# Mutating a nanobody against a thioesterase-like domain

The target is a fluoroacetyl-CoA-specific thioesterase-like domain-containing protein from Bacteroidota.

Target sequence: MDSIITKGLKGEQQETVSEHSTARRYGSGNVDVYATPAMIALMETTALKSIAMYLPEGMTSVGTEVNIKHLRASAVGHHLRCESRVIEVQGRKIVFDVSVWDDELLVGHGTHTRVVVDSQKFMSQF

Starting nanobody, numbered sequentially: EVQLVESGGGVVQPGGSLRLSCVASRIPYGVYYMAWYRQTPGNQRDWLATINGRGYTSYADSVKGRFTVSRDNAKNTVYLQMNSLRPEDTALYYCRDLVGGYWGQGTLVTVSS

Modelled complex:
Amino acid sequence: MDSIITKGLKGEQQETVSEHSTARRYGSGNVDVYATPAMIALMETTALKSIAMYLPEGMTSVGTEVNIKHLRASAVGHHLRCESRVIEVQGRKIVFDVSVWDDELLVGHGTHTRVVVDSQKFMSQF
Amino acid sequence: EVQLVESGGGVVQPGGSLRLSCVASRIPYGVYYMAWYRQTPGNQRDWLATINGRGYTSYADSVKGRFTVSRDNAKNTVYLQMNSLRPEDTALYYCRDLVGGYWGQGTLVTVSS
Repeated sequence: MDSIITKGLKGEQQETVSEHSTARRYGSGNVDVYATPAMIALMETTALKSIAMYLPEGMTSVGTEVNIKHLRASAVGHHLRCESRVIEVQGRKIVFDVSVWDDELLVGHGTHTRVVVDSQKFMSQF
Repeated sequence: EVQLVESGGGVVQPGGSLRLSCVASRIPYGVYYMAWYRQTPGNQRDWLATINGRGYTSYADSVKGRFTVSRDNAKNTVYLQMNSLRPEDTALYYCRDLVGGYWGQGTLVTVSS
């Protein structure tokens, strides 16, 4: 594991809520607000990208756990900011604190776990 | 009605300590993601510290090492322990609920010789 991937390493990504990211479009609800699965995808990709540049060639990370709360509804057109922070590193296992913000107000928050794997070795199992 | 009530402010000499409390009532999701701010006359409120829903904390550089945020979820209370106080720490101190955007009324801290 690269020594740069330690507690406190941050990631950030922005996303604007679109008609394609609503609960109705995802099939996870009957309202035109940002879907919980879309928020989870934003959290996961933010964490993934935050460590990707520090992994050795041929290595990636795969998600193994998402444990979050979705605390505010967000209408189409809202500009969301996702933040990740490494809070634990144990061997190949990395735990992130993840949060999504609409300006100064919290939209969602929780933890996400990823495991670093060799891409070819991981895919050879299928 | 949601209310945040700060307490524990007062007058203290430089180098002294104070512990502020913020008691939340009628918040449906409890004290989940909370922050402390302070404000001097004529200025905007400055962020000082945050305690997130999982208990992780962060601090502004100006207070790091001197201030500690903590909470007691059973009492719906967040604390700010302030040590090694300086005259520039004189301000009105607020807690804020970052889920709902609610502010408390503030508690005054005066650090003077």

Every structure and every effect on binding described here comes from computation, not experiment.

Design 1. Think of Y to L at position 32, R to F at position 54 and Y to E at position 56 as a predicted downgrade from the starting baseline. No reliable pose emerges. In the baseline, Y32 in CDR1 lies against target K69, L71 and L106 and hydrogen-bonds to H109, while R54 and Y56 in CDR2 rest on target H109 and I87. Leucine cannot make that bond, and glutamate is a poor partner for isoleucine.

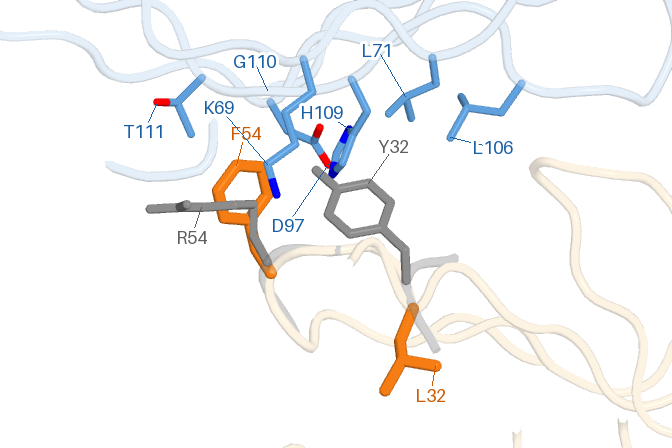
R54F and Y32L near target K69, L71 and H109, with old side chains gray, new ones orange and target residues blue. Here and below, any dashes link polar atoms that lie close in one sampled model; only those that persist from model to model count as bonds in the text.

Design 2. With Y to F at position 33, N to V at position 52 and V to I at position 99, predicted affinity is down. The binder cannot be placed with confidence. Valine cannot reproduce N52's hydrogen bonds to target D97 and H109, which may matter, though the other mutations could contribute.

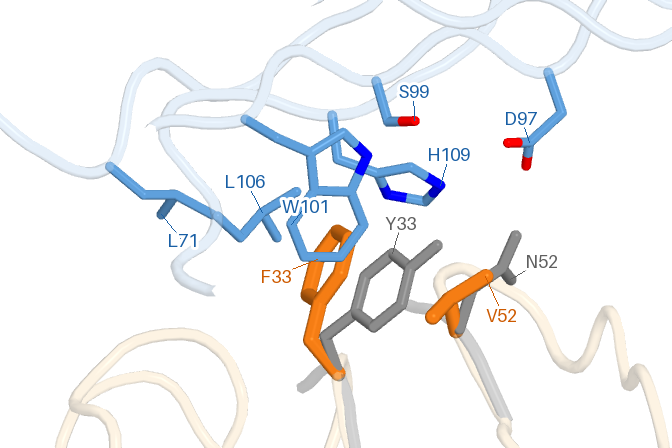
Y33F and N52V overlaid on the baseline pose, near target D97, W101 and H109.

Design 3. With Y to K at position 33, N to E at position 52 and R to T at position 54 in place, the binder is expected to bind worse. Its pose is uncertain. Lysine replaces a ring nestled against target W101, L106 and H109, and glutamate may be repelled by target D97.

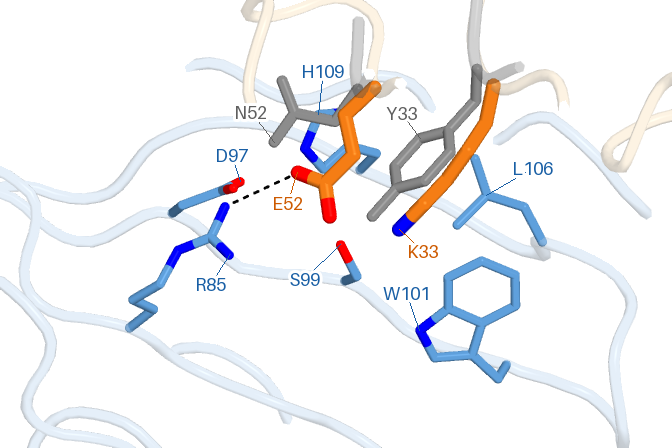
Y33K and N52E near target D97, W101, L106 and H109.

Design 4. If Y to F at position 33, N to P at position 52 and G to E at position 53 are introduced, the predicted verdict is improvement. F33 keeps the tyrosine's partners and Y56 gains target R85. However, P52 gives up the asparagine's hydrogen bonds, R54 leaves target H109, and E53 only grazes target K69, so the contacts do not readily explain the gain. This becomes the baseline.

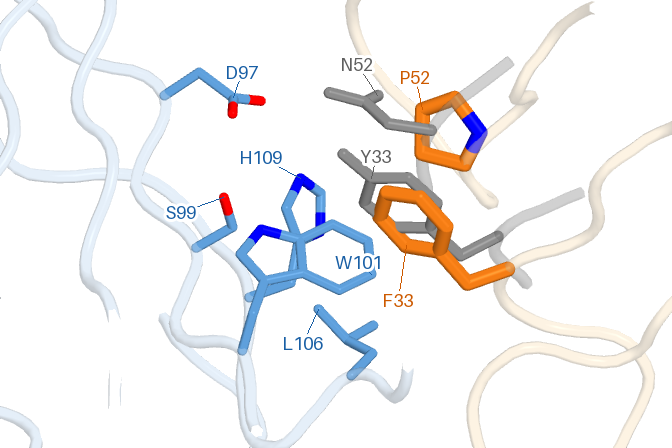
Y33F and N52P near target D97, W101, L106 and H109.

Design 5. Think of Y to E at position 32 and P to F at position 52 as a predicted upgrade. E32 trades the tyrosine's packing and hydrogen bond for a salt bridge with target K69. F52 covers target W101, L106 and H109, where proline made no lasting contact. The pose shifts: Y29 reaches target L71, F33 moves from target W101 to L71, and Y56 exchanges target R85 for T111. Charge pairing and added hydrophobic burial may both help. This is the new baseline.

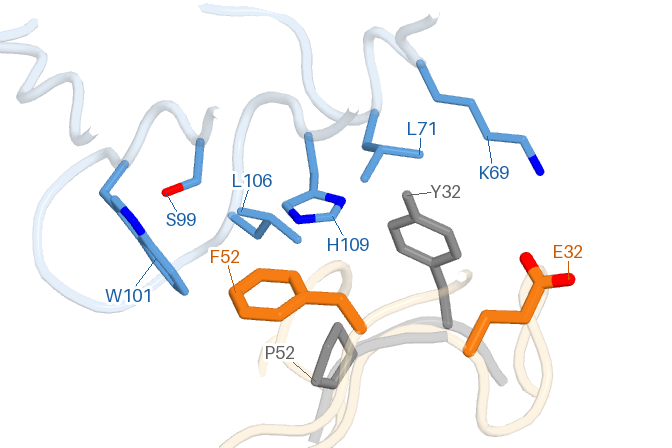
Y32E and P52F near target K69, W101, L106 and H109.

Design 6. With L to Y at position 98 and V to W at position 99, predicted affinity is sharply down. No dependable pose remains. In the baseline, these CDR3 residues touch target W101 and L71 and make backbone hydrogen bonds with target L106 and R72. Large rings may prevent that close approach.

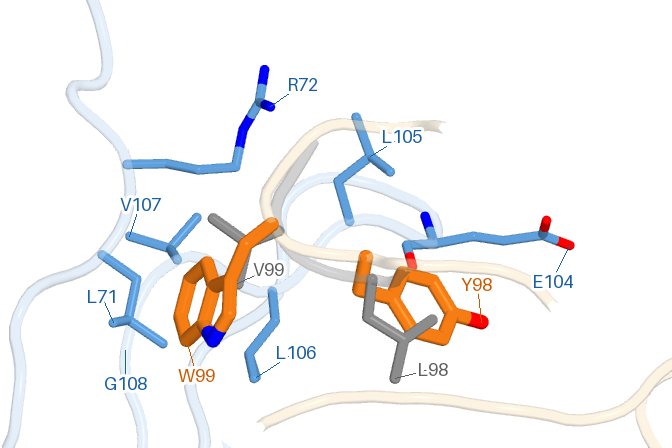
V99W and L98Y overlaid on the baseline pose, near target L71, R72 and L106.

Design 7. With F to R at position 33 and G to L at position 100 in place, modelled binding is much worse. The placement is unreliable. Arginine brings charge to a largely hydrophobic spot against target L71, L106 and H109. Leucine also adds bulk where glycine only brushed target R72.

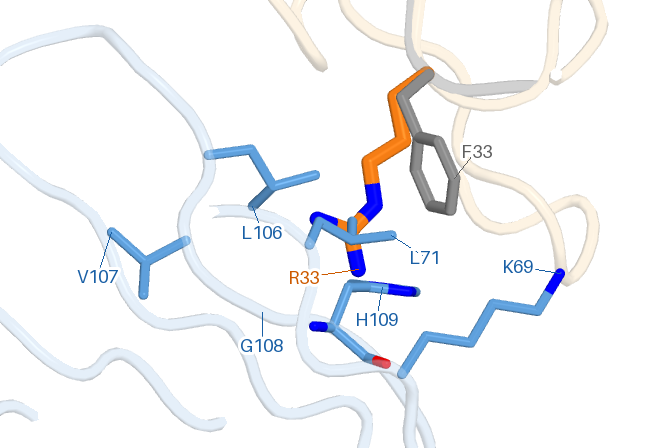
F33R overlaid on the baseline pose, near target L71, L106 and H109.

Design 8. If Y to R at position 56, T to S at position 57 and L to V at position 98 are introduced, the predicted verdict is little change. R56 swaps packing on target I87 and T111 for a salt bridge with D97, while S57 loses a backbone hydrogen bond to target R85. V98 keeps its backbone bond to target L106 and leans on that residue instead of W101. Gains and losses may cancel, and the baseline stays.

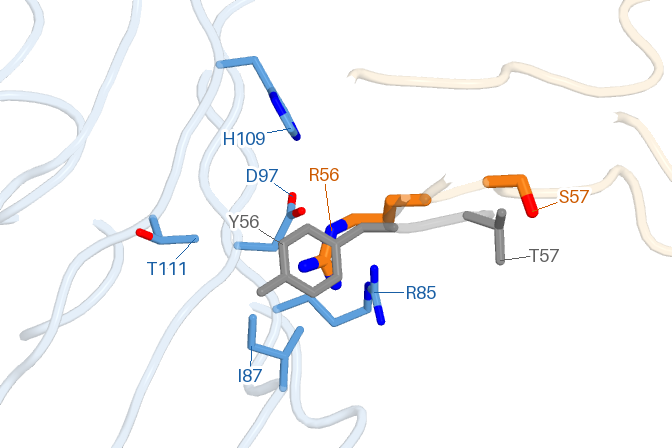
Y56R and T57S near target R85, I87, D97 and T111.

Design 9. Think of F to H at position 33 and E to D at position 53 as a predicted downgrade. H33 retains target L71 and L106 but loses H109. D53 keeps the salt bridge that baseline E53 makes with target K69, but no longer lies against that lysine. Both side chains are smaller and probably bury less surface.

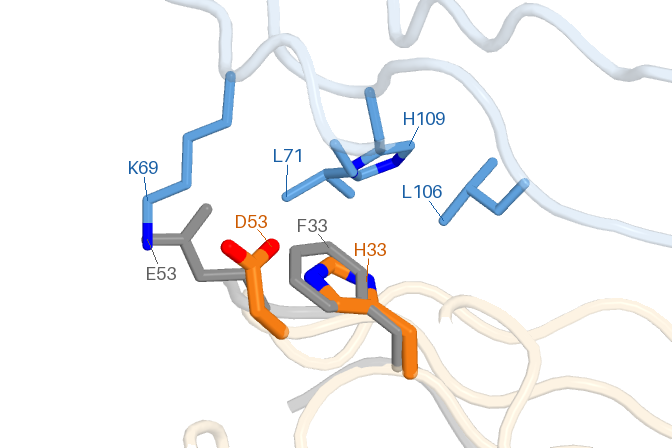
F33H and E53D near target K69, L71, L106 and H109.

Design 10. With F to T at position 33 and V to L at position 99, predicted affinity drops steeply. No convincing pose is found. Threonine is probably too small to span target L71, L106 and H109, and leucine may fit differently from valine against L71.

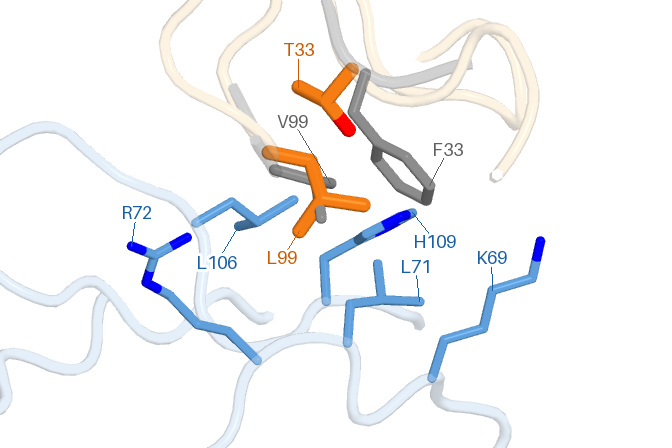
V99L and F33T near target L71, R72, L106 and H109.

Design 11. With F to Y at position 33, E to G at position 53 and Y to F at position 56 in place, the binder is predicted to bind worse. Y33 preserves the ring's contacts, and F56 keeps target I87 while trading T111 for D97. Glycine removes both the salt bridge and the packing with target K69, the most evident loss.

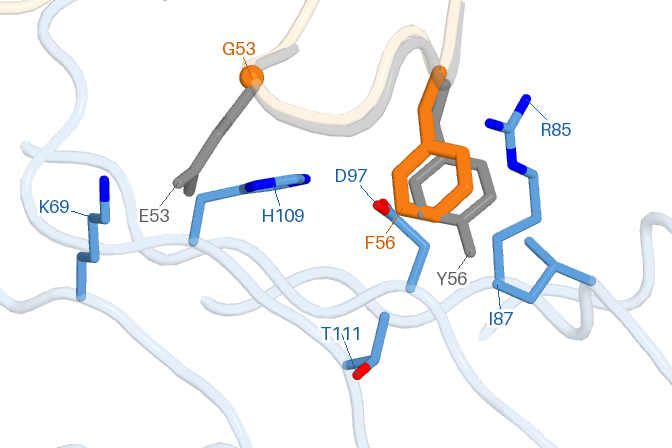
Y56F and E53G near target K69, I87, D97 and T111.

Design 12. If Y to F at position 29, R to L at position 54 and Y to F at position 56 are introduced, the computed verdict is impairment. F29 still meets target L71, position 54 remains peripheral, and F56 adds target D97 and H109 to I87 and T111. The contacts offer no clear explanation.

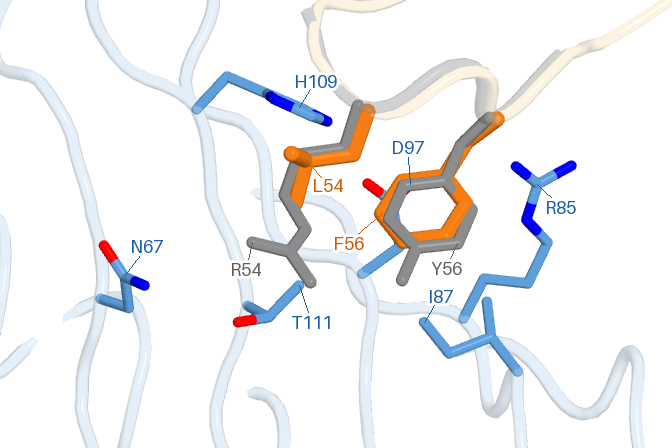
Y56F and R54L near target I87, D97, H109 and T111.

Design 13. Think of F to Q at position 52 and Y to F at position 56 as a modelled downgrade. Q52 barely reaches target D97, vacating W101, L106 and H109, and F56 moves from target I87 and T111 to R85. F33 returns to target W101 and E32 meets L71, which Y29 and F33 both leave. T57 loses its backbone bond. The ring at 52 may help hold the shifted pose.

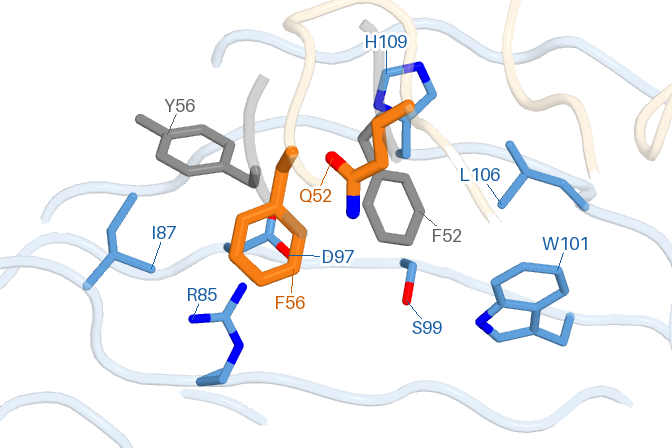
Y56F and F52Q near target R85, W101, L106 and H109.

Design 14. With E to D at position 32, Y to F at position 56 and V to I at position 99, expected affinity is down. D32 loses the salt bridge with target K69, probably because it is too short, and Y29 leaves target L71. F56 adds target H109, while I99 keeps the valine's contacts.

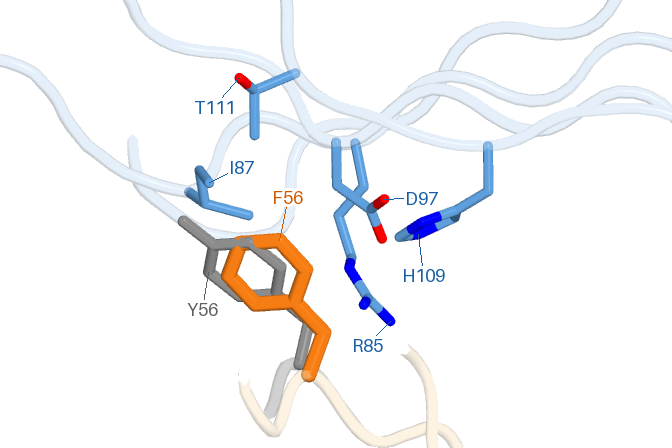
Y56F near target I87, H109 and T111.

Design 15. With F to M at position 33, R to N at position 54 and L to V at position 98 in place, predicted binding is far weaker. The pose is unresolved. V98 is accommodated in design 8 and R54 hardly meets the target, so suspicion falls on flexible methionine replacing the flat ring.

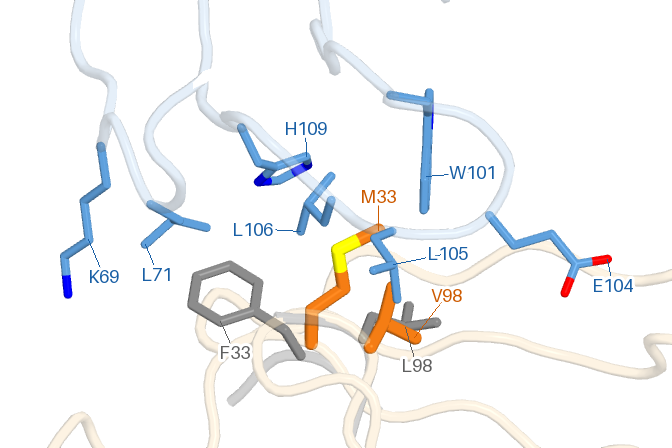
F33M and L98V overlaid on the baseline pose, near target L71, W101 and L106.

Design 16. If F to L at position 33, F to Y at position 52 and G to L at position 100 are introduced, the predicted verdict is severe impairment. There is no trustworthy pose. Both phenylalanines covering target L106 and H109 change together, one losing its ring and one gaining a hydroxyl that may be hard to bury.

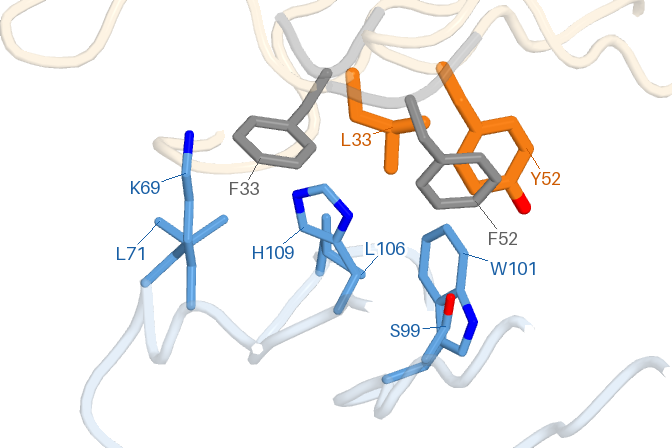
F33L and F52Y near target L71, W101, L106 and H109.

Design 17. Think of Y to N at position 56 and V to W at position 99 as a large predicted downgrade. The binder finds no settled position. Asparagine offers target I87 little hydrophobic surface, and tryptophan, as in design 6, may crowd target L71 and R72.

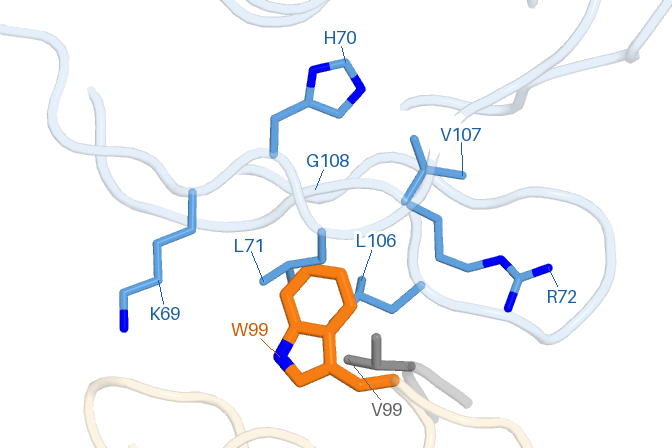
V99W overlaid on the baseline pose, near target L71 and R72.

Design 18. With E to Y at position 32, F to Y at position 33 and R to Y at position 54, computed affinity is down. Y32 gives up the salt bridge with target K69 without recovering its original contacts, perhaps because the pose has shifted. Y29 loses target L71, Y33 keeps the ring's partners, and Y54 only skims target H109.

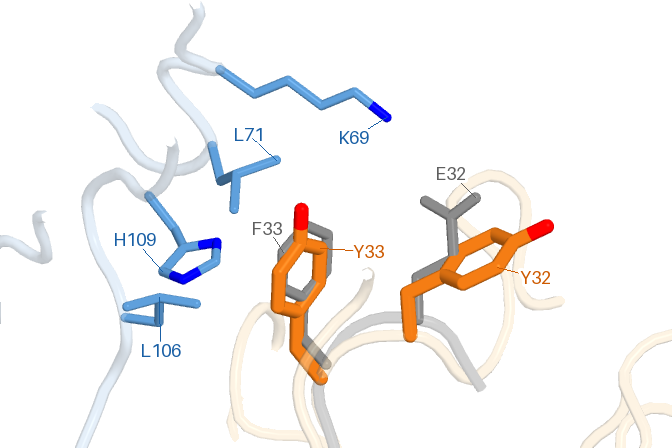
F33Y and E32Y near target K69, L71, L106 and H109.

Design 19. With R to N at position 54, S to L at position 58 and G to Y at position 100 in place, the binder is predicted to bind better. L58 rests on target R85, where serine had no steady contact, while N54 and Y100 touch the target only lightly. E53 turns from target K69 to pack against and hydrogen-bond with H109. F33 loses target H109, Y56 loses T111, and T57 loses its backbone bond. The new packing may outweigh these losses, but no mutation is tested alone. All three are kept.

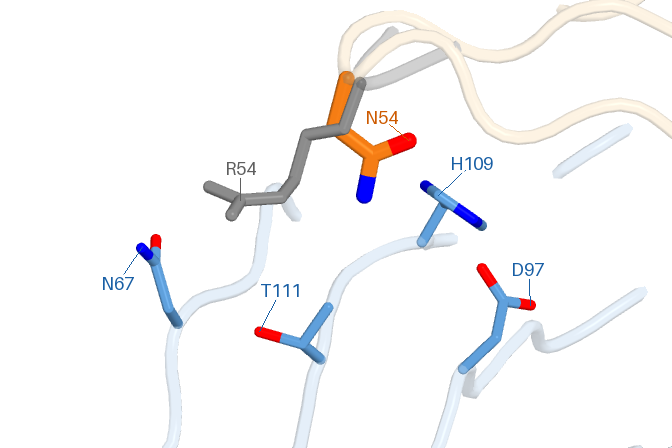
R54N near target N67, D97, H109 and T111.

Design 19 is the best overall, combining the mutations retained from designs 4, 5 and 19. Its predicted binding is far better than the start's, with moderate confidence in the interface.

Final nanobody: EVQLVESGGGVVQPGGSLRLSCVASRIPYGVEFMAWYRQTPGNQRDWLATIFENGYTLYADSVKGRFTVSRDNAKNTVYLQMNSLRPEDTALYYCRDLVYGYWGQGTLVTVSS

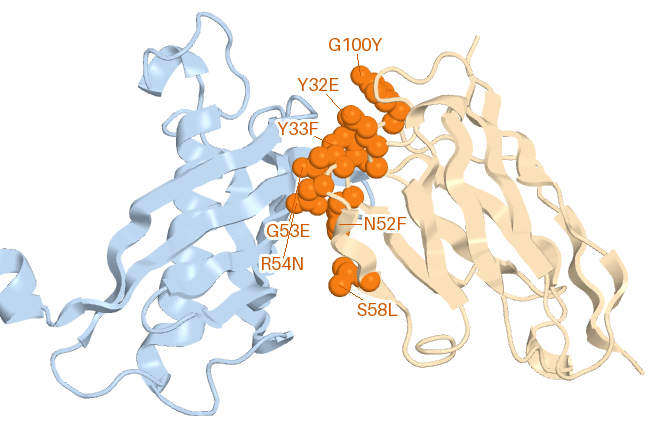
The final complex, with the target pale blue, the binder pale orange and side chains that differ from the start as orange spheres.

The predictions favor aromatic cover for the target's strand surface at L71, W101, L106 and H109, supplied by binder F33 and F52 with Y29 alongside. Around it, they favor glutamate at binder 32 for target K69, glutamate at 53 for K69 or H109, tyrosine at 56 for I87 and leucine at 58 for R85. In CDR3, binder R96 pairs with target E104, while modest aliphatic residues at 98 and 99 allow backbone hydrogen bonds with target L106 and R72.

The predictions disfavor non-aromatic residues at binder 33, shortened acids at 32 or 53, phenylalanine at 56 and tryptophan at 99. Because mutations always come in groups, these preferences are inferences from combinations.